The target was a peptidase A2 domain-containing protein from Cyanophyceae.

Target sequence: MLDGQKFPYKIIDTSSSMVDRMPYVPITLGLNGRSLNTEGLIDTGASVNVLPYELGLQLGFIWENENLSVILAGNLAHCQARAVVVEGQVNPFPTVNLAFAWTQAPSTPLILGQANFLFEFDVCFSRSQSEFAVRPRTVV

Starting minibinder sequence: MEITKELIRKLEKAAEYIKEGGSDDPIYKILSDIYDQLRKSADDEEQFKRNIEFMEVLFKYFLREAEQ

Computed backbone of the complex, before any changes:
Amino acid sequence: MLDGQKFPYKIIDTSSSMVDRMPYVPITLGLNGRSLNTEGLIDTGASVNVLPYELGLQLGFIWENENLSVILAGNLAHCQARAVVVEGQVNPFPTVNLAFAWTQAPSTPLILGQANFLFEFDVCFSRSQSEFAVRPRTVV
Amino acid sequence: MEITKELIRKLEKAAEYIKEGGSDDPIYKILSDIYDQLRKSADDEEQFKRNIEFMEVLFKYFLREAEQ
Repeated sequence: MLDGQKFPYKIIDTSSSMVDRMPYVPITLGLNGRSLNTEGLIDTGASVNVLPYELGLQLGFIWENENLSVILAGNLAHCQARAVVVEGQVNPFPTVNLAFAWTQAPSTPLILGQANFLFEFDVCFSRSQSEFAVRPRTVV
Repeated sequence: MEITKELIRKLEKAAEYIKEGGSDDPIYKILSDIYDQLRKSADDEEQFKRNIEFMEVLFKYFLREAEQ
């Protein structure tokens, strides 16, 4: 079993004049031989993973071809979303299948939530050190 | 298509039945209903396969959550 991989928090300067730090993890998304290197926000408050519209297009999804609707929670509840599955890899760990709500909501980040990113990976947040660690889920 | 919430609830229920060690009959009925709804809603075989794959990823979760 590999030890966890550490990543720094990303510094975000919000329009509210607060400097914030967020746990964005580098992740490679894959579909049908295409790959996309990106970052995902690890969000323990998100029930589902969320895929931004433009990233889904870059992976080769066609909106009209995906018809299984997903209802998002919170401020995204009024936005349309459709169910997709994408391969995800956090280096150096093995690829896993990630279930995404692919949304047309504007200006949303790639969100890695409870179902199913946080079930496949254990995450330890060390905010005082401005870092977090990710490792594949350990089954005892 | 508003059926996703209903299908997800059915998957959760099937996983609970497996955890509880109950009769196989309710599990088969639930899974059959899910497959039928996904087949009817799909425009072609590729969409059906993708919708099945999505539900299988979620079912894996409900089974593992029930084991812990």

Every structure and effect described here was computed, and none rests on a binding measurement.

The first variant changed the binder's Arg64 to Lys, which was predicted to be neutral. In the third helix, arginine had rested against target Phe119 and formed a salt bridge with Glu120, while lying near the like-charged Arg137. Lysine kept only the Phe119 contact, and binder Tyr61 lost touch with target Asn116. Losing an attraction and a repulsion together may have left the balance unchanged. The starting design remained the baseline.

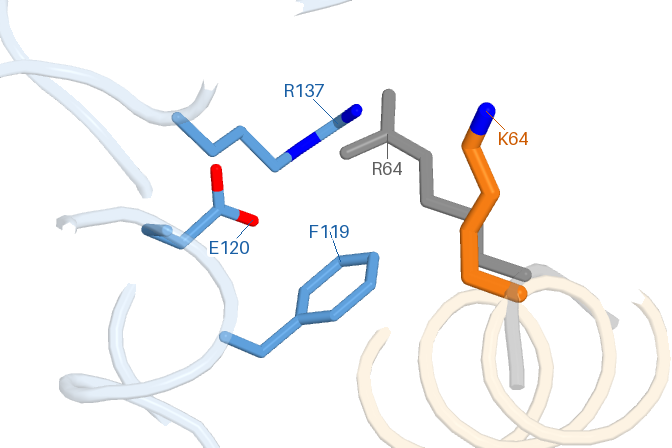
Binder Arg64 to Lys is shown with the old side chain in gray, the new one in orange, and target Phe119, Glu120 and Arg137 in blue. Only one of the repeated predictions is pictured each time, with dashes for its possible hydrogen bonds; the text goes by what most predictions agree on, which may be fewer bonds.

Ser41 to Ala, in the binder's second helix, left predicted binding about the same. Both residues hydrogen-bonded to target Asn67 through their backbone, so the serine hydroxyl appeared dispensable. Elsewhere, binder Ile3 gained contacts along target residues 68 to 70, while Gln47 lost its hydrogen bond to target Asn67 and Tyr61 its contact with target Asn116. The substitution was not kept.

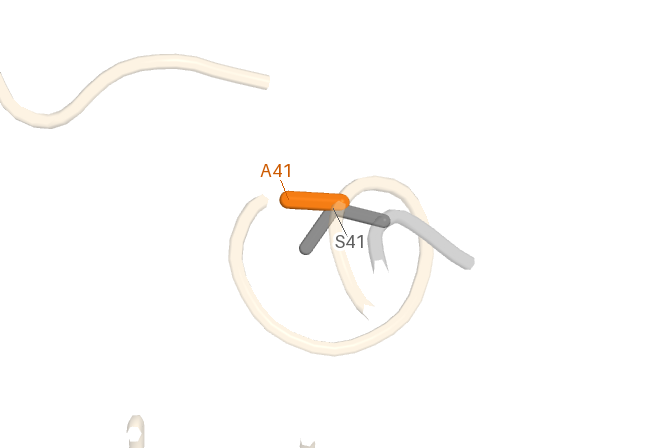
Binder Ser41 to Ala is shown, with no target residue near enough to be drawn.

Arg50 to Asn and Leu58 to Met, made together in the binder's third helix, came out level with the baseline in the prediction. Asparagine gave up arginine's salt bridge with target Glu66 and its hydrogen bond to the backbone of target Asn65. Methionine settled against target Ala115, which leucine had only grazed. Binder Met55 also reached target Leu68, and Val57 traded target Val85 for Asn116, which Tyr61 released. Gains may have offset losses, but the two effects could not be separated. Neither substitution was retained.

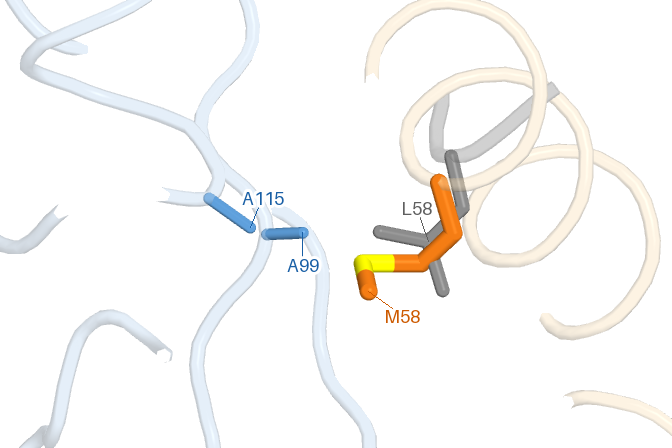
Binder Leu58 to Met is shown beside target Ala99 and Ala115.

Arg50 to Ala, on its own, was predicted to diminish binding. The variant could not be placed reliably on the target, so its contacts were unknown. A methyl group could not reproduce arginine's interactions with target Asn65 and Glu66. Yet the preceding variant had lost these too without a net penalty, so the salt bridge was not indispensable. Perhaps Met58 had compensated there, or asparagine suited the site better than alanine.

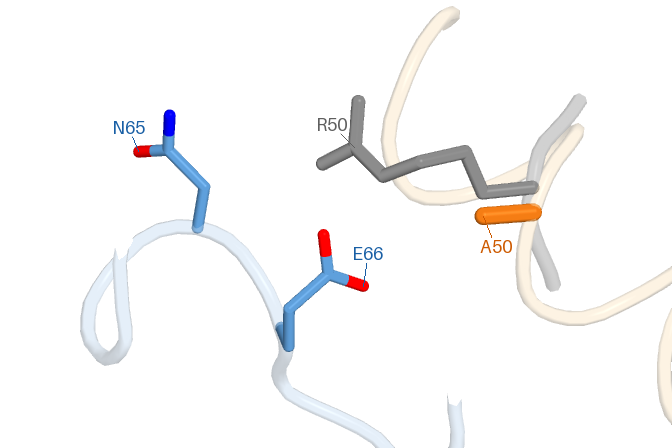
Binder Arg50 to Ala is shown beside target Asn65 and Glu66.

With Gln47 to His, the binder underperformed in silico. This glutamine in the third helix had lain against target Asn67, hydrogen-bonding to it and to the backbone of Asn65. The variant's binding geometry was uncertain. Histidine can also form hydrogen bonds, but its rigid ring probably could not present a donor and an acceptor where the flexible amide had.

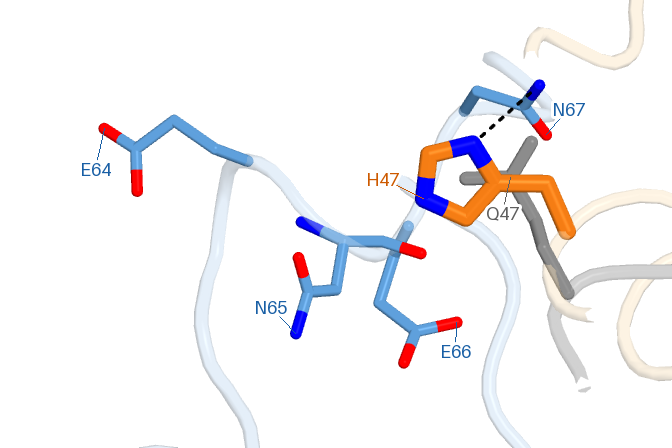
Binder Gln47 to His is shown with target Glu64, Asn65, Glu66 and Asn67.

The binder carrying Gln47 to Tyr and Gln68 to Trp was predicted to bind more weakly, and no dependable arrangement of the complex emerged. Gln68, the binder's terminal residue, had made no consistent contact with the target, whereas Gln47 had been bonded to target Asn65 and Asn67. A poorly fitting ring at position 47 would agree with the histidine result, although the tryptophan could also have contributed.

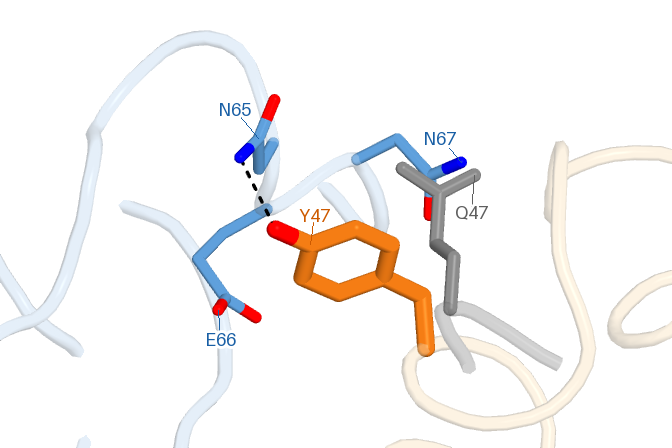
Binder Gln47 to Tyr is shown with target Asn65, Glu66 and Asn67.

Phe54 to Met came out behind in the prediction. From the binder's third helix, the phenyl ring had covered a hydrophobic patch on the target's strands, formed by Ala83, Val84, Val85 and Ala99. The variant had no well-defined placement. Methionine preserved the nonpolar character, but its slim, flexible chain probably covered this surface less well than a flat ring.

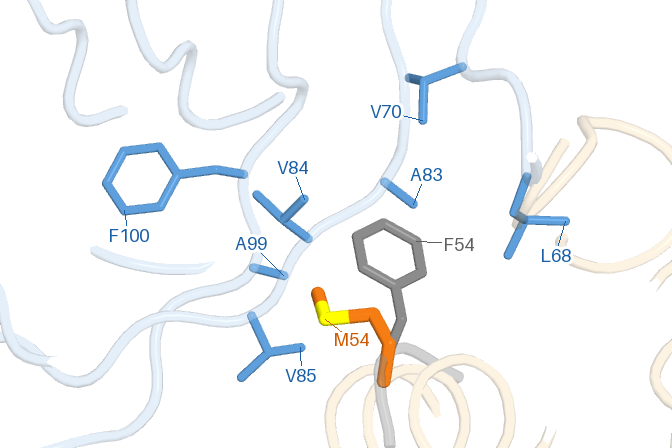
Binder Phe54 to Met, laid onto the earlier design's pose, is shown with target Leu68, Val70, Ala83, Val84, Val85, Ala99 and Phe100.

At the same binder position, Phe54 to Trp was predicted to be deleterious, again leaving the binding mode unresolved. Tryptophan offered an aromatic surface, but its larger double ring may not have fitted between the helix and target Ala83, Val85 and Ala99. Together with methionine, it suggested that this patch selected for size and shape as well as hydrophobicity.

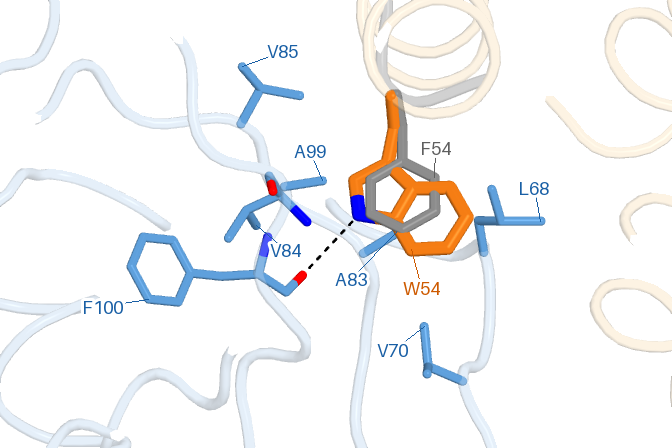
Binder Phe54 to Trp is shown with target Leu68, Val70, Ala83, Val84, Val85, Ala99 and Phe100.

Glu65 to Lys, near the end of the binder's third helix, was predicted to boost binding. Both side chains leaned on target Phe119, so the contacts alone did not explain the gain. Lysine's longer hydrocarbon stretch may have suited the aromatic ring, and a positive charge may have been preferable near target Glu120, although no new salt bridge appeared. This variant became the baseline.

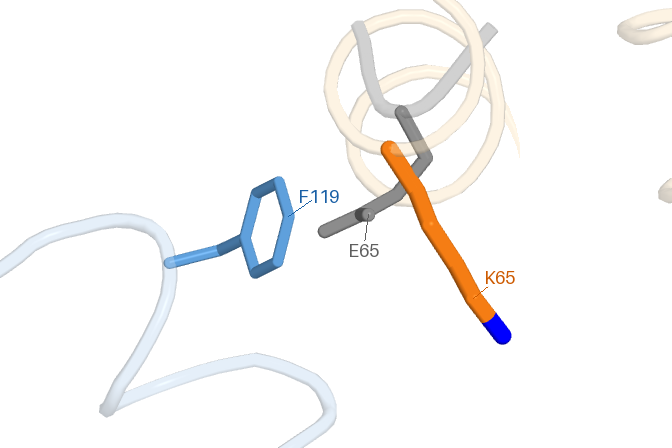
Binder Glu65 to Lys is shown next to target Phe119.

Changing the binder's Gln68 to Pro gave a variant that underperformed in silico. In the Lys65 baseline, this terminal glutamine had come to rest against target Phe119. The proline variant could not be positioned with any certainty. Proline restricts the backbone and lacks an amide hydrogen, so it may have disturbed the end of the helix besides removing glutamine's reach.

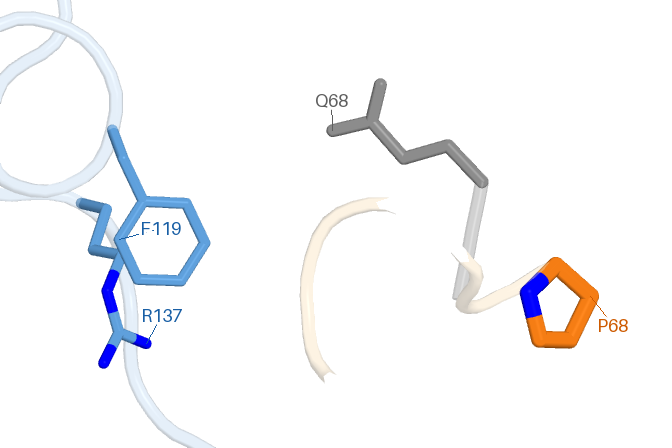
Binder Gln68 to Pro is shown with target Phe119 and Arg137.

Leu58 to Thr was predicted to diminish binding sharply. The binder's leucine had only brushed target Ala99 and Ala115, so its direct contacts hardly accounted for so large an effect, and the variant gave no trustworthy complex to inspect. Threonine is shorter, polar and less favorable in helices, and may have undermined the helix or its nonpolar packing. The earlier tolerance of methionine, albeit in a double substitution, fitted that interpretation.

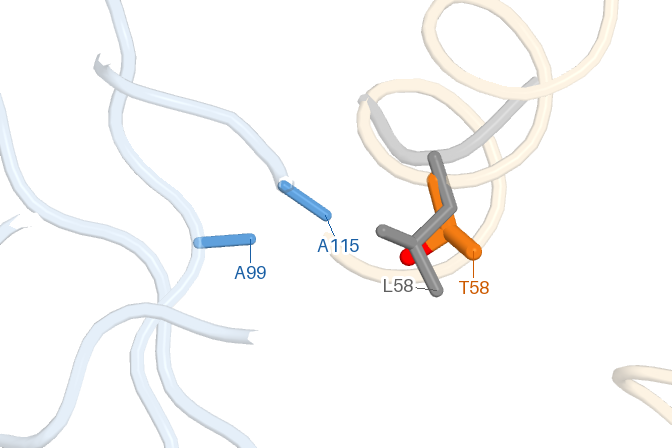
Binder Leu58 to Thr is shown beside target Ala99 and Ala115.

One residue earlier in the binder, Val57 to Phe came out far behind in the prediction. Valine had nestled against target Val85 and Ala99, on the same strand surface that received Phe54. How the variant would sit remained unclear. The likeliest inference was crowding, since a bulky ring in a space suited to valine could have held the whole helix away from the target.

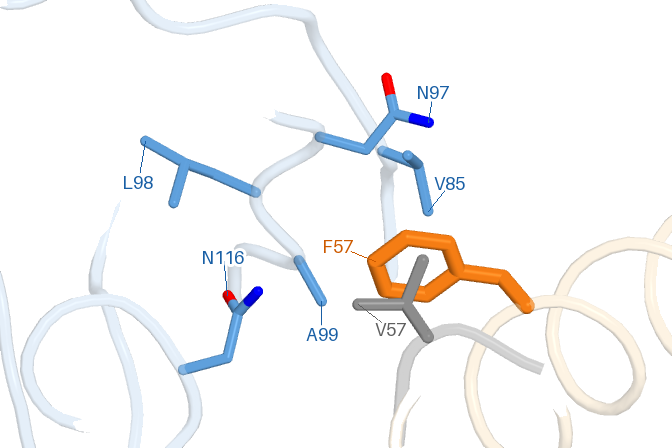
Binder Val57 to Phe is shown with target Val85, Asn97, Leu98, Ala99 and Asn116.

Ile3 to Leu, in the binder's first helix, outperformed the baseline in silico. Isoleucine had made no lasting target contact, whereas leucine's backbone hydrogen-bonded to the backbone of target Ser69. Binder Arg64 also gained a hydrogen bond to the backbone of target Phe119, while Thr4 lost contact with target Leu68. The side chain's effect was probably indirect, with a shift in branching helping the chain settle against the target loop. Leu3 joined Lys65 in the baseline.

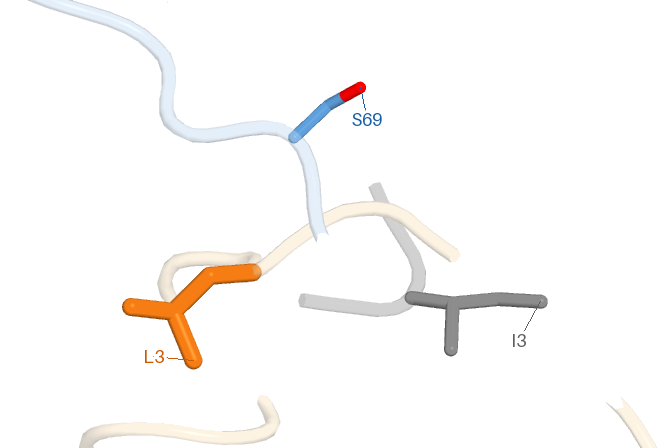
Binder Ile3 to Leu is shown near target Ser69, with the old binder laid onto the new pose.

With Glu53 to Ser, the binder was predicted to bind more tightly. Glutamate, in the third helix, had pressed against target Val85, while serine scarcely reached it. Less contact was therefore no disadvantage here. A carboxylate is costly to strip of water beside a nonpolar side chain, and the small, uncharged serine may have relieved that cost. Ser53 was carried forward.

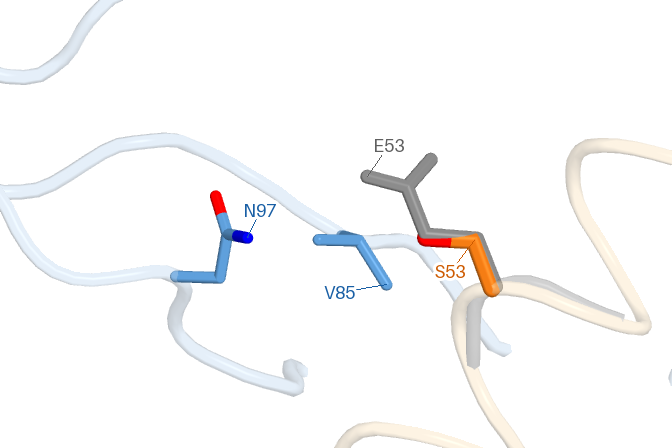
Binder Glu53 to Ser is shown with target Val85 and Asn97.

Ser41 to Tyr was predicted to make no appreciable difference. The binder kept its backbone hydrogen bond to target Asn67, and tyrosine added a bond to that residue's backbone while lying against Asn67 and Leu68. These extra contacts brought no evident advantage. As with alanine, the result suggested that the main chain supplied the useful interaction at this position. The baseline kept serine.

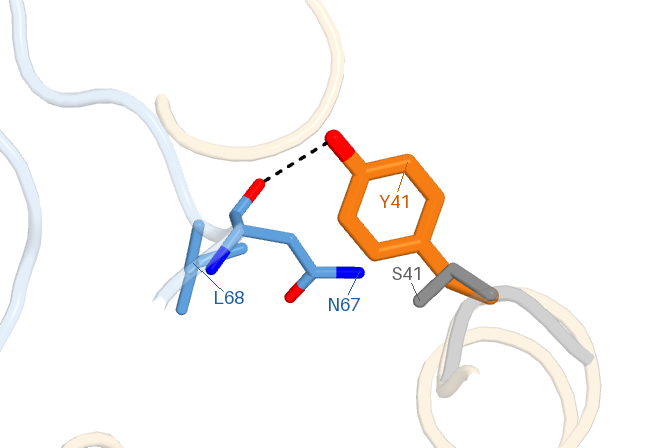
Binder Ser41 to Tyr is shown beside target Asn67 and Leu68.

Lys60 to Tyr, in the binder's third helix, was predicted to be deleterious. Lysine had formed a salt bridge with target Glu120, with which the uncharged tyrosine made only glancing contact. Binder Leu38 also lost its contact with target Leu68, while Glu2 gained one with target Ser69. Loss of the charge pair was the simplest explanation, and Lys60 stayed.

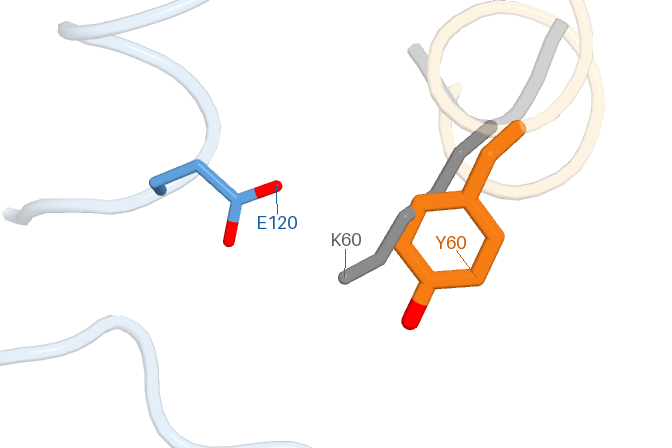
Binder Lys60 to Tyr is shown next to target Glu120.

Glu2 to Asn and Lys5 to Gln, at the binder's amino end, were together predicted to be beneficial. Asparagine kept glutamate's contact with target Ile71 and added a hydrogen bond to the backbone of Ser69. Glutamine also lay against Ile71, which lysine had not consistently reached. Farther away, binder Arg64 stopped leaning on target Phe119. Neutral amides may have suited this partly nonpolar loop better than charges, but neither substitution could be credited alone. Both were kept.

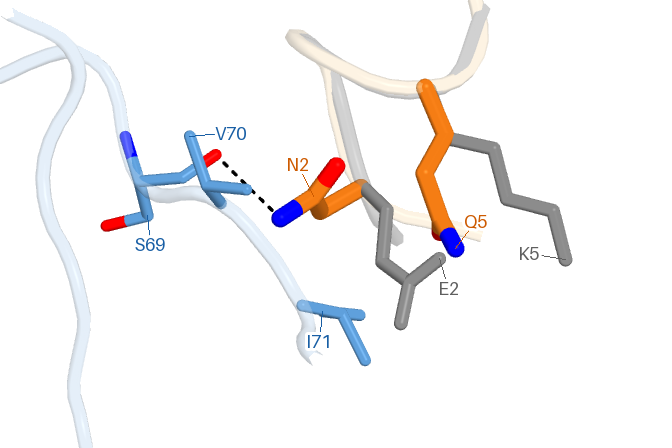
Binder Glu2 to Asn and Lys5 to Gln are shown with target Ser69, Val70 and Ile71.

That variant was the best design overall, carrying Glu2 to Asn, Ile3 to Leu, Lys5 to Gln, Glu53 to Ser and Glu65 to Lys. It came out far ahead of the starting design in the prediction, with a confidently modelled interface.

Final minibinder sequence: MNLTQELIRKLEKAAEYIKEGGSDDPIYKILSDIYDQLRKSADDEEQFKRNISFMEVLFKYFLRKAEQ

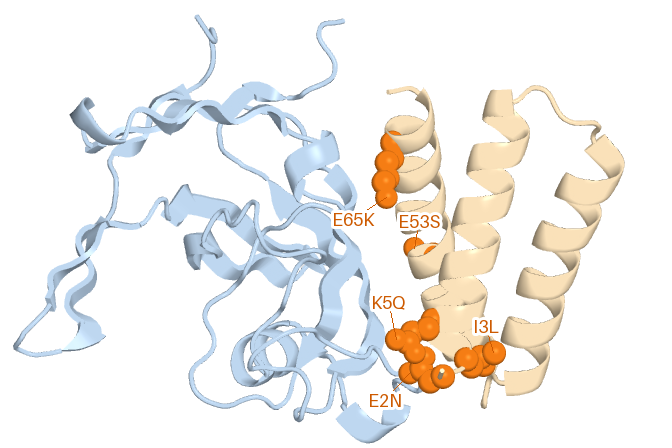
The whole final complex is shown with the target in pale blue, the binder in pale orange, and side chains that differ from the start as orange spheres.

Taken together, the predictions favored closely fitted nonpolar side chains over the target's strand surface at Ala83, Val85 and Ala99. That meant phenylalanine at binder position 54, a compact valine at 57 and leucine, or possibly methionine, at 58, with a small, uncharged serine alongside at 53.

Along the target stretch from Asn65 to Ile71, they favored hydrogen-bonding partners: Gln47 and Arg50 on the binder's third helix, and Thr4 with the Asn2 and Gln5 pair at its amino end. Leu3 was preferred there, although its bond to target Ser69 was not evident in the final model. Binder Asn51 and Leu38 also met this stretch but were never varied, and position 41 accepted both small and large side chains.

Around target Phe119 and Glu120, the predictions favored long, positively charged side chains at binder positions 60, 64 and 65, with the untested Tyr61 and the terminal Gln68 also contacting Phe119. They disfavored rings at binder positions 47, 57 and 60, a slimmer or bulkier replacement for Phe54, alanine at 50, threonine at 58 and proline at 68.